The target, a bacterial acyl-CoA thioester hydrolase, has the sequence: MSVDPRFSWPTRIYWEDTDAGGVVYHARYVAFMERARTEWMRALGYGQERMRCDHGLVFAVRSMSMDFLKPARLDDALAVTATLVQCKRASMVFAQAVHRGDETLLTAQVKIAALDATTFKPRGMDDALHAALKHLEFPESAH

The starting design, a minibinder of 71 residues, has the sequence: SPILRTQDREVEIGGYTVRIHIEYTAEVIRPAIEKEDADGDVINLYLTLRDTGVDGLQVAIEVAEEVIRLQ

Predicted structure:
């Protein structure tokens, strides 16, 4: 089975995600996208606790752009994508989208800084980790 | 496609300076070119919203709060 270069994580919408009319709060997409990035890293063998304990790293958002195209609603089944479009020693950029079937509800880019897990100051990835992630880089302009 | 209006705001949330840029459009457009980050306690948010009467600043504050909560 080949790995799809466009990682996707399934997300169901529950009442807790929505207003009284069943429309998803804009801020909830932040959590959905964070979960997708977390699961992207986990699938590669880099769960968050391993990153903290074995590599001394945590990751924090420095910048986020979001284009809210269409709302999600109660009971929707969504696919939240994550593609690593840039990998530097102390930062990454992900392109993400939220889909409902063939419909795109949201597109986003998220810039992530790698930080020392103890001091929370910027810290570069070691050579092995950086090389592993750099290999997965899939720049937007190449598509 | 035209940007119908914009809003810019700088707010302090949870020890972070959040720089917010909002564009309201009738159509899908690509986000503006990302500005360079200054340091570790600044977050840049760029939102593009359909011009439906939505309170984009309230949306941006709620988004920023969630980003910070998940740090």
């Amino acid at each position: 089975m080949s790995v799809d270069p466009r990682f996707s994580w399934p997300t169901r919408i529950y009442w807790e995600d929505t207003d009284a009319g069943g429309v998803v709060y804009h801020a909830r997409y932040v959590a959905f996208m964070e979960r997708a990035r977390t699961e992207w890293m986990r699938a590669l063998g880099y769960g968050q606790e391993r990153m903290r304990c074995d590599h001394g790293l945590v990751f924090a958002v420095r910048s986020m752009s979001m284009d809210f195209l269409k709302p999600a609603r109660l009971d929707d089944a969504l696919a939240v994508t994550a593609t690593l479009v840039q990998c530097k020693r102390a930062s990454m950029v992900f392109a993400q989208a939220v889909h409902r079937g063939d419909e795109t509800l949201l597109t986003a880019q998220v810039k992530i800084a790698a930080l020392d897990a103890t001091t929370f100051k910027p810290r570069g990835m070691d050579d092995a980790l950086h090389a592993a992630l750099k290999h997965l880089e899939f720049p937007e302009s190449a598509h | 496609s035209p940007i119908l209006r914009t809003q810019d705001r700088e707010v302090e949330i949870g020890g972070y300076t959040v720089r917010i840029h909002i564009e309201y459009t009738a159509e899908v457009i690509r986000p503006a070119i990302e500005k360079e980050d200054a340091d570790g306690d600044v977050i840049n948010l760029y939102l593009t919203l359909r011009d439906t009467g939505v309170d984009g600043l309230q949306v941006a504050i709620e988004v920023a709060e969630e980003v910070i909560r998940l740090q």

The site is an exposed strand edge of the target, from A60 to F68, and the neighbouring helix that carries H26, A27 and V30. The binder lays its third strand along this edge, pairing backbones through N44, Y46 and T48, while its helix leans on the target's helix. All structures and outcomes here are computed, with no assay behind them. Each design is a single edit of the template, the best design so far.

The first design makes the edit E34->Q in a binder loop, where the glutamate only grazes target K111. With this edit, the binder is expected to bind just as tightly. Q34 forms a hydrogen bond to target S65, while binder R50 loses its bonds to target D67 and F68. Gains and losses may offset each other, and the starting design remains the template.

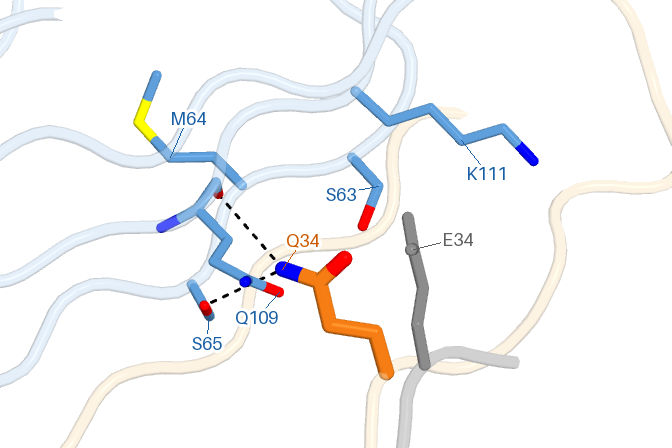
E34->Q, with the old side chain in gray, the new one in orange, and target S63, M64, S65, Q109 and K111 in blue. Dashes in these pictures mark polar contacts in a single prediction; some don't hold up in repeat predictions, and the text doesn't count them.

In the binder's helix, V59 rests against target H26. With V59->E, the predicted hold on the target loosens. The glutamate makes a hydrogen bond to H26, but elsewhere binder N44 slips off target S63 and R50 loses its bonds. A carboxylate is costly to strip of water, and the new bond probably does not repay the loss of a compact apolar contact.

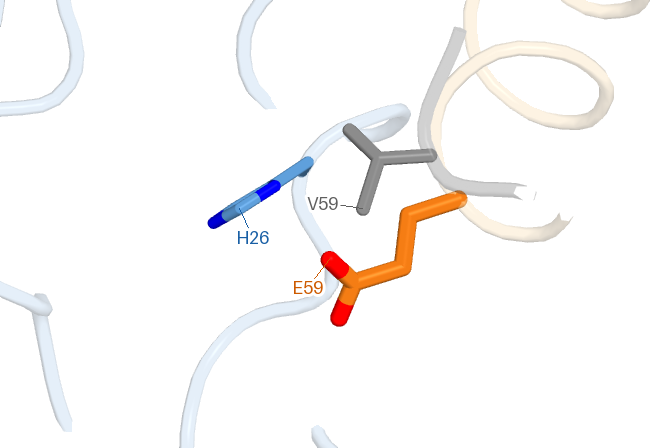
V59->E beside target H26.

L47, on the binder's pairing strand, lies against target M66, and the next design carries L47->Y. Against the target, this variant performs far worse than the template in the prediction. No reliable bound structure emerges, so there are no new contacts to inspect. A rigid ring with a polar tip may be hard to accommodate where leucine meets methionine.

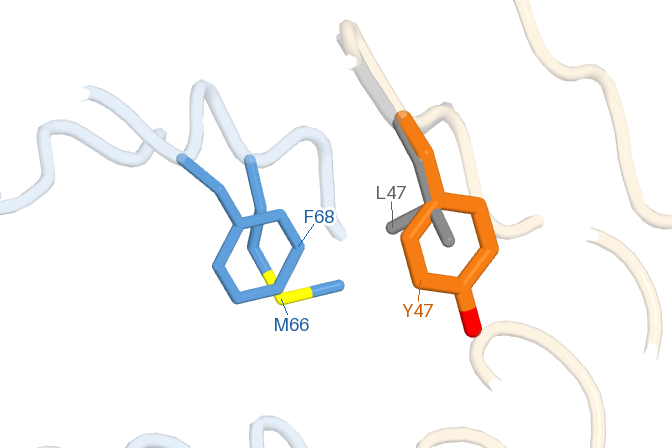
L47->Y with target M66 and F68.

The edit V59->R puts a long, positive side chain in place of the valine that meets target H26. Here the edit lowers predicted binding. Arginine still touches H26, and the binder loses the same N44 and R50 contacts as with glutamate. Since both charges fare poorly, the difficulty seems to be size or polarity more than the sign of the charge.

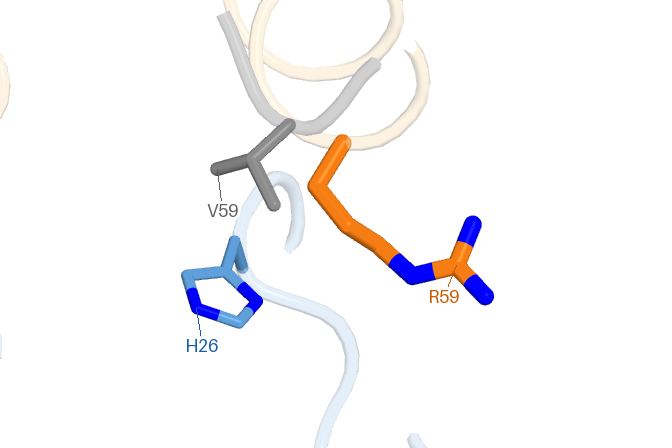
V59->R beside target H26.

Binder V42, on the pairing strand, makes only glancing contact with target R62. Computed affinity after V42->L stands level with that of the template. Leucine is just as marginal to R62, although binder R50 gains a contact with target L69. The extra carbon apparently finds little target surface to cover, and the edit is not kept.

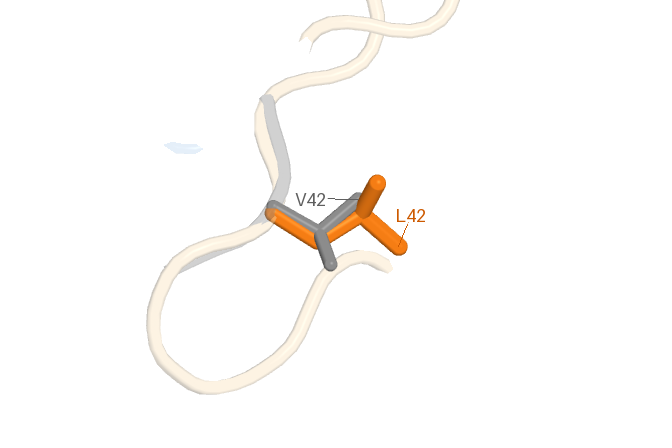
V42->L, with no target residue near enough to be drawn.

Consider L47->F, which replaces the binder leucine next to target M66 with a ring that has no hydroxyl. It hurts predicted binding. The phenylalanine touches both M66 and target F68, yet binder N44 leaves target S63 and R50 loses its bonds. Both aromatics do worse than leucine, which suggests limited room, and tyrosine's larger penalty may reflect the added burden of its hydroxyl.

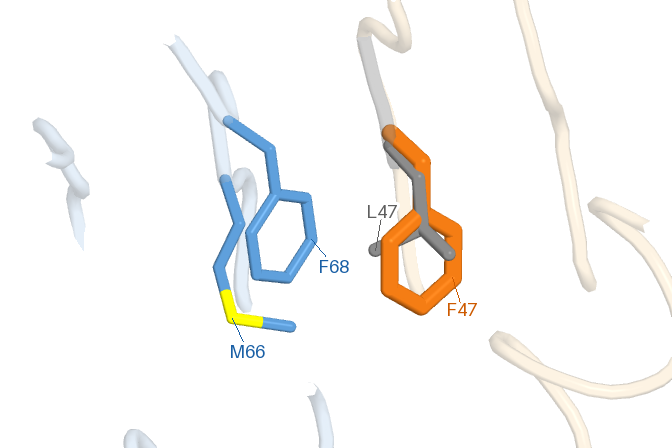
L47->F with target M66 and F68.

Binder T48 pairs its backbone with target M66 and F68 and sits against target D67. With T48->K, the binder is expected to bind just as tightly, and the template stays. Lysine preserves all these contacts but forms no salt bridge with the aspartate. The position seems to contribute mainly through its backbone, and a nearby opposite charge does not guarantee an ion pair.

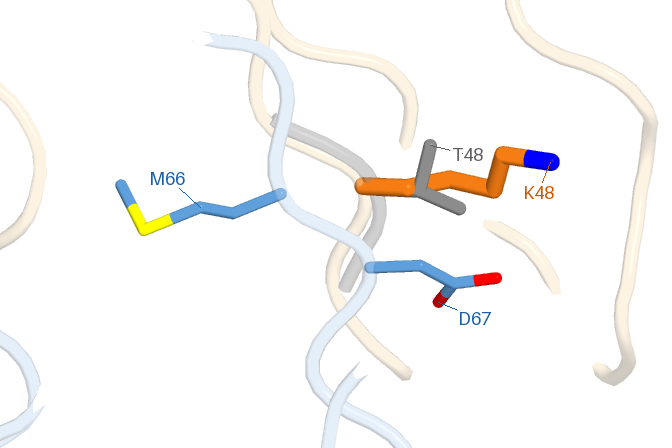
T48->K with target M66 and D67.

V63, in the binder's helix, contacts target A27. With V63->D, the modelled hold loosens greatly, and the binder has no dependable placement on the target. The likely cause is a charge pressed into largely apolar surroundings. Aspartate is also a poor helix former, which may add to the cost.

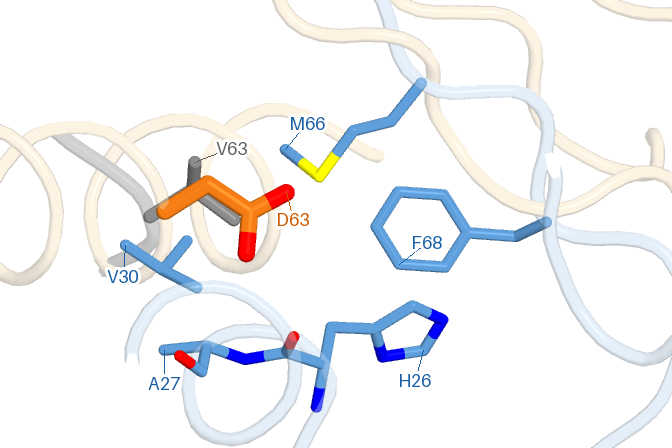
V63->D laid onto the template's pose, with target H26, A27, V30, M66 and F68.

Binder Y46 makes backbone hydrogen bonds with target M64 and M66 and lies over target S65. The Y46->K variant is predicted to perform worse than the template. Lysine keeps the same partners, so the contacts alone do not explain the drop. A broad ring may cover the paired strands better than a flexible, charged chain does.

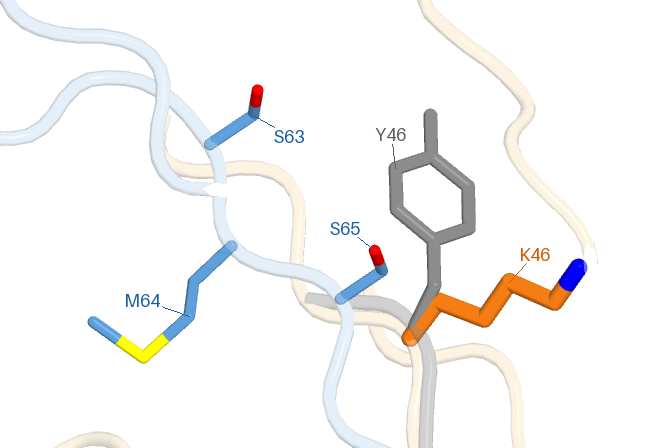
Y46->K with target S63, M64 and S65.

The edit V59->T keeps the branched shape of the binder valine at target H26 but swaps a methyl for a hydroxyl. Here the edit lowers computed binding. Threonine still meets H26, while binder N44 loses touch with target S63. Because the size hardly changes, the result points to a preference for an apolar surface at this spot.

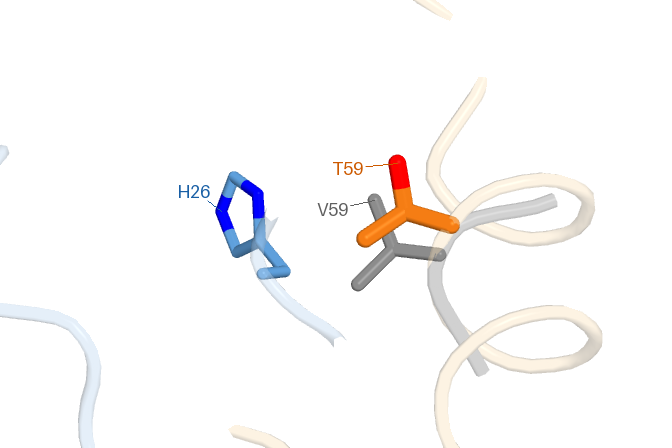
V59->T beside target H26.

I29, in a binder loop, just brushes target D67. Predicted affinity after I29->R stands above that of the template, and this design becomes the new template. R29 makes a hydrogen bond to D67 that involves backbone, with no salt bridge seen. A positive side chain may suit the neighbourhood of the aspartate, or may help the loop settle against the target.

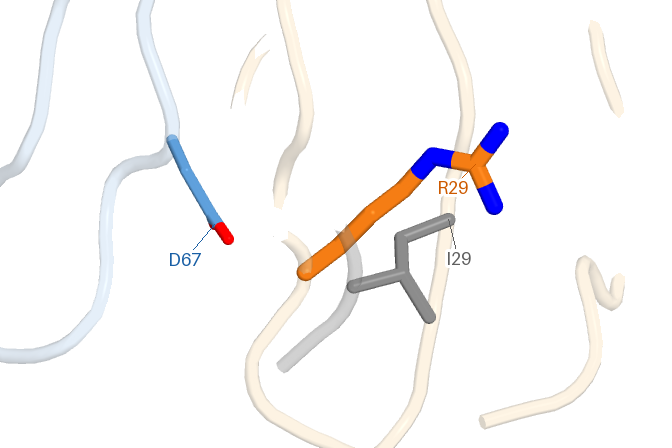
I29->R beside target D67.

Next along the loop, binder R30 forms a salt bridge with E140 in the target's tail. The edit R30->F makes no clear difference to predicted binding and is not kept. Phenylalanine gives up the bridge and only skims target D67, while binder R50 gains contact with target L69. An ion pair near a chain end, probably mobile and exposed to water, may be worth little.

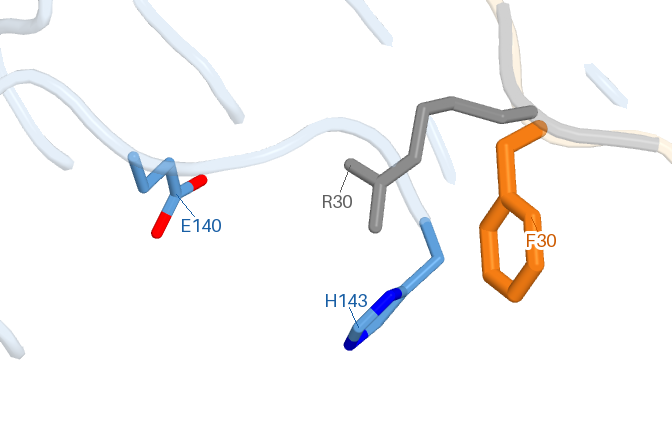
R30->F with target E140 and H143.

In the current template, binder V63 nestles among target H26, A27, V30 and M66. With V63->Y, the binder is expected to bind far less tightly. No trustworthy complex is predicted, plausibly because the ring cannot fit in the space valine fills. Taken with the aspartate result, this suggests a position that needs to be both small and apolar.

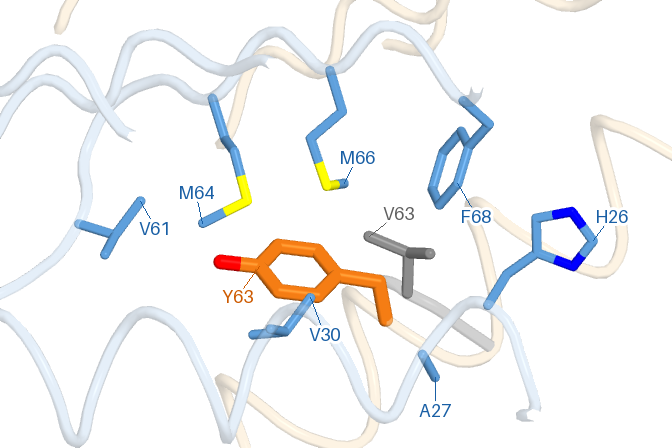
V63->Y laid onto the template's pose, with target H26, A27, V30, V61, M64, M66 and F68.

Its neighbour in the binder's helix, E62, has only slight contact with target A27. With E62->Q, the predicted hold is essentially unchanged, and so is the template. Glutamine stays just as peripheral, so the charge here seems to matter little. Binder R30 loses its bridge to target E140 and binder P31 its contact with target S65, at no evident cost.

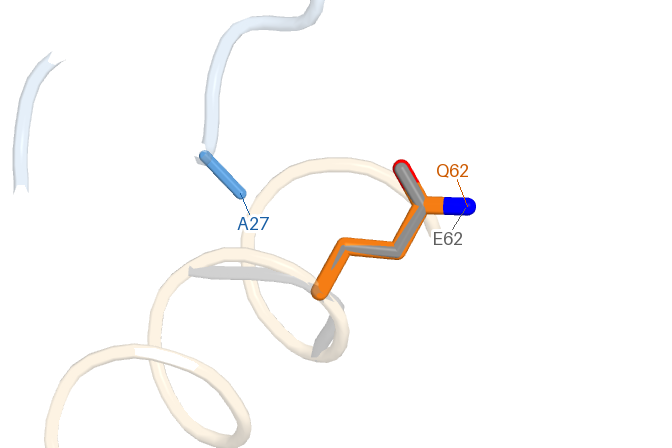
E62->Q beside target A27.

A38 lies in the binder loop leading into the pairing strand and has no lasting contact with the target. The A38->P variant performs better than the template in the prediction and replaces it, carrying R29 along. P38 rests against target R62. Further back in the loop, binder I33 gains contact with target S63 and V110, and binder E36 gains a backbone hydrogen bond with target K111. Proline restricts the backbone, so it may hold the loop in a shape that fits these strands.

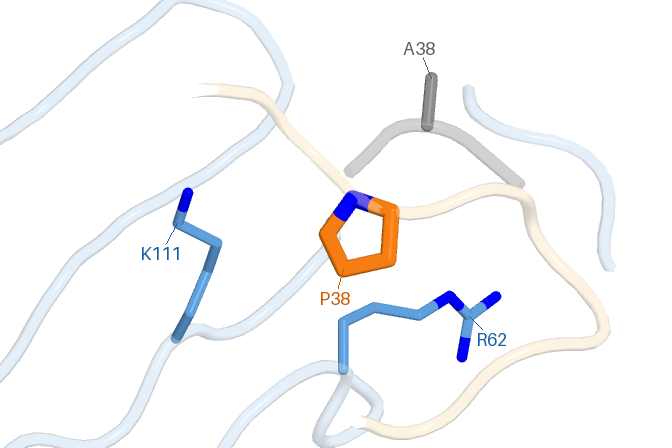
A38->P with target R62 and K111, the old binder laid onto the new pose.

E66, in the binder's helix, touches target A27 and V30 and forms a salt bridge with target R28. Here E66->M keeps modelled binding steady and is not adopted. Methionine retains only the contact with V30, but binder R69 also ceases to lie close to the like charge of target R28. Relief of that repulsion may compensate for the lost bridge.

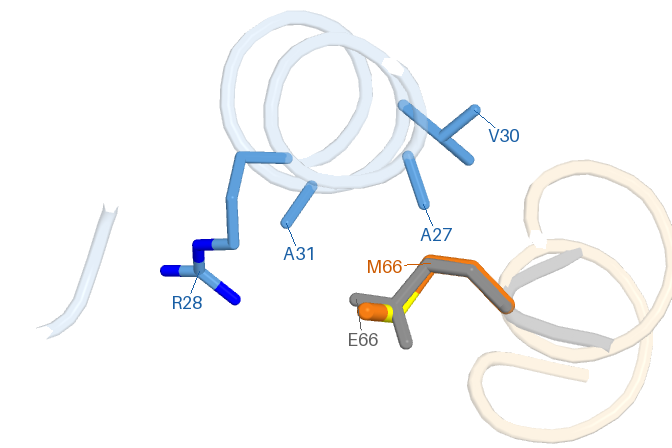
E66->M with target A27, R28, V30 and A31.

The edit V59->I adds a single carbon to the binder side chain against target H26. Predicted affinity after this edit stands below that of the template. Isoleucine keeps the H26 contact, but the distant loop loses the contact of I33 with target V110 and the bond of E36 with target K111. Apolar character is evidently not enough, and even a little extra bulk may shift how the binder sits.

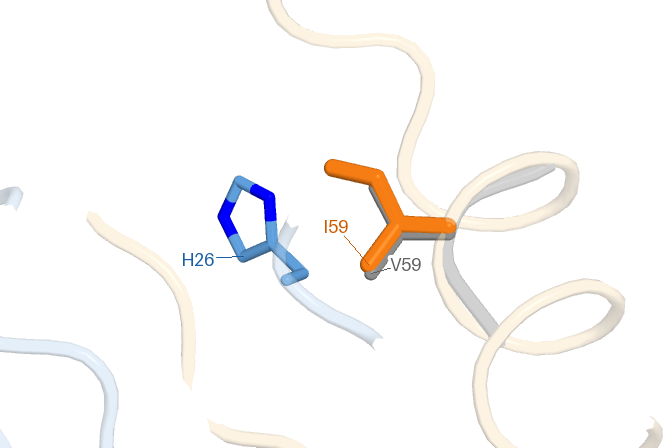
V59->I beside target H26.

Consider R29->I, which restores the original binder residue at the backbone hydrogen bond to target D67, now with P38 present. It hurts predicted binding, so R29 stays. Isoleucine keeps that bond, which therefore cannot by itself explain the advantage of arginine. The losses lie further along the loop, between binder P31, E34 and E36 and target Q109, S63 and K111 respectively. Arginine probably helps to seat the loop as a whole.

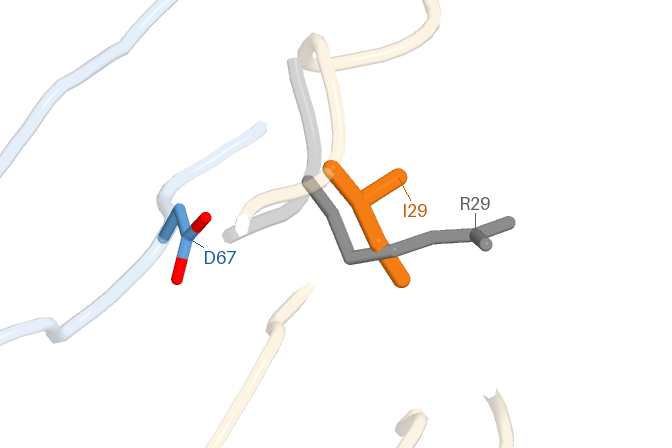
R29->I beside target D67.

The edit Y46->R replaces the binder tyrosine that covers target S65 and pairs with target M64 and M66. With it, the binder is expected to bind less tightly. The pairing survives and binder L47 gains contact with target F68, but binder I33 leaves target V110 and binder E34 loses its bond to target S63. As with lysine, a long cation seems a poor substitute for the ring, which may also support the adjacent loop.

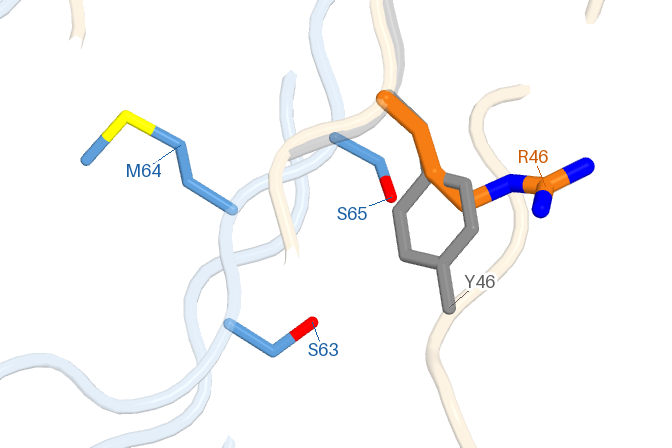
Y46->R with target S63, M64 and S65.

The best design overall combines I29->R and A38->P. It is predicted to bind far better than the starting design, with a confidently modelled interface, and its sequence is: SPILRTQDREVEIGGYTVRIHIEYTAEVRRPAIEKEDPDGDVINLYLTLRDTGVDGLQVAIEVAEEVIRLQ

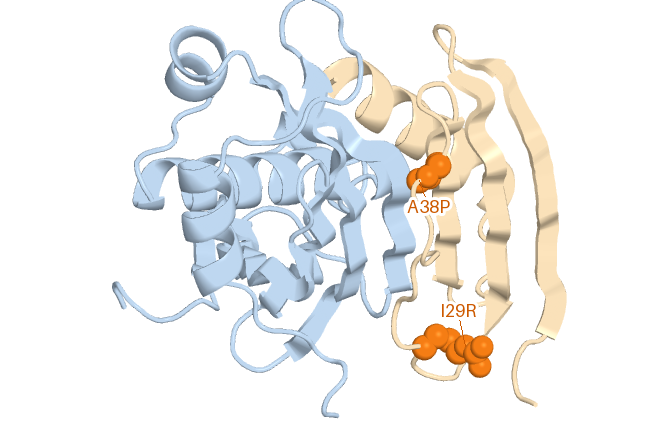
The final complex, with the target in pale blue, the binder in pale orange, and the side chains that differ from the start as orange spheres.

For this target, the predictions favor a binder that pairs its backbone with R62, M64, M66 and F68 along the target's strand edge, using binder positions 44, 46 and 48. Position 48 accepts threonine or lysine, but the side chains before it are more particular: tyrosine is preferred to a long cation at 46, and leucine to an aromatic ring at 47. On the binder's helix, valine is favored at both 59 and 63, facing target H26 and A27. Charge or bulk at 63 is especially to be avoided, and at 59 even threonine and isoleucine fall short. Binder V67, L70 and Q71 extend the contact over target V30, A31 and V61, though they remain untested.

The predicted gains come from the binder's loop, where arginine at 29 near target D67 and proline at 38 against target R62 accompany a broad contact with the target strand from T107 to K111. The charges at binder positions 30, 34, 62 and 66 each appear dispensable in the template where they are tested. The predictions favor preserving the close apolar fit and seating this loop well over adding isolated polar bonds.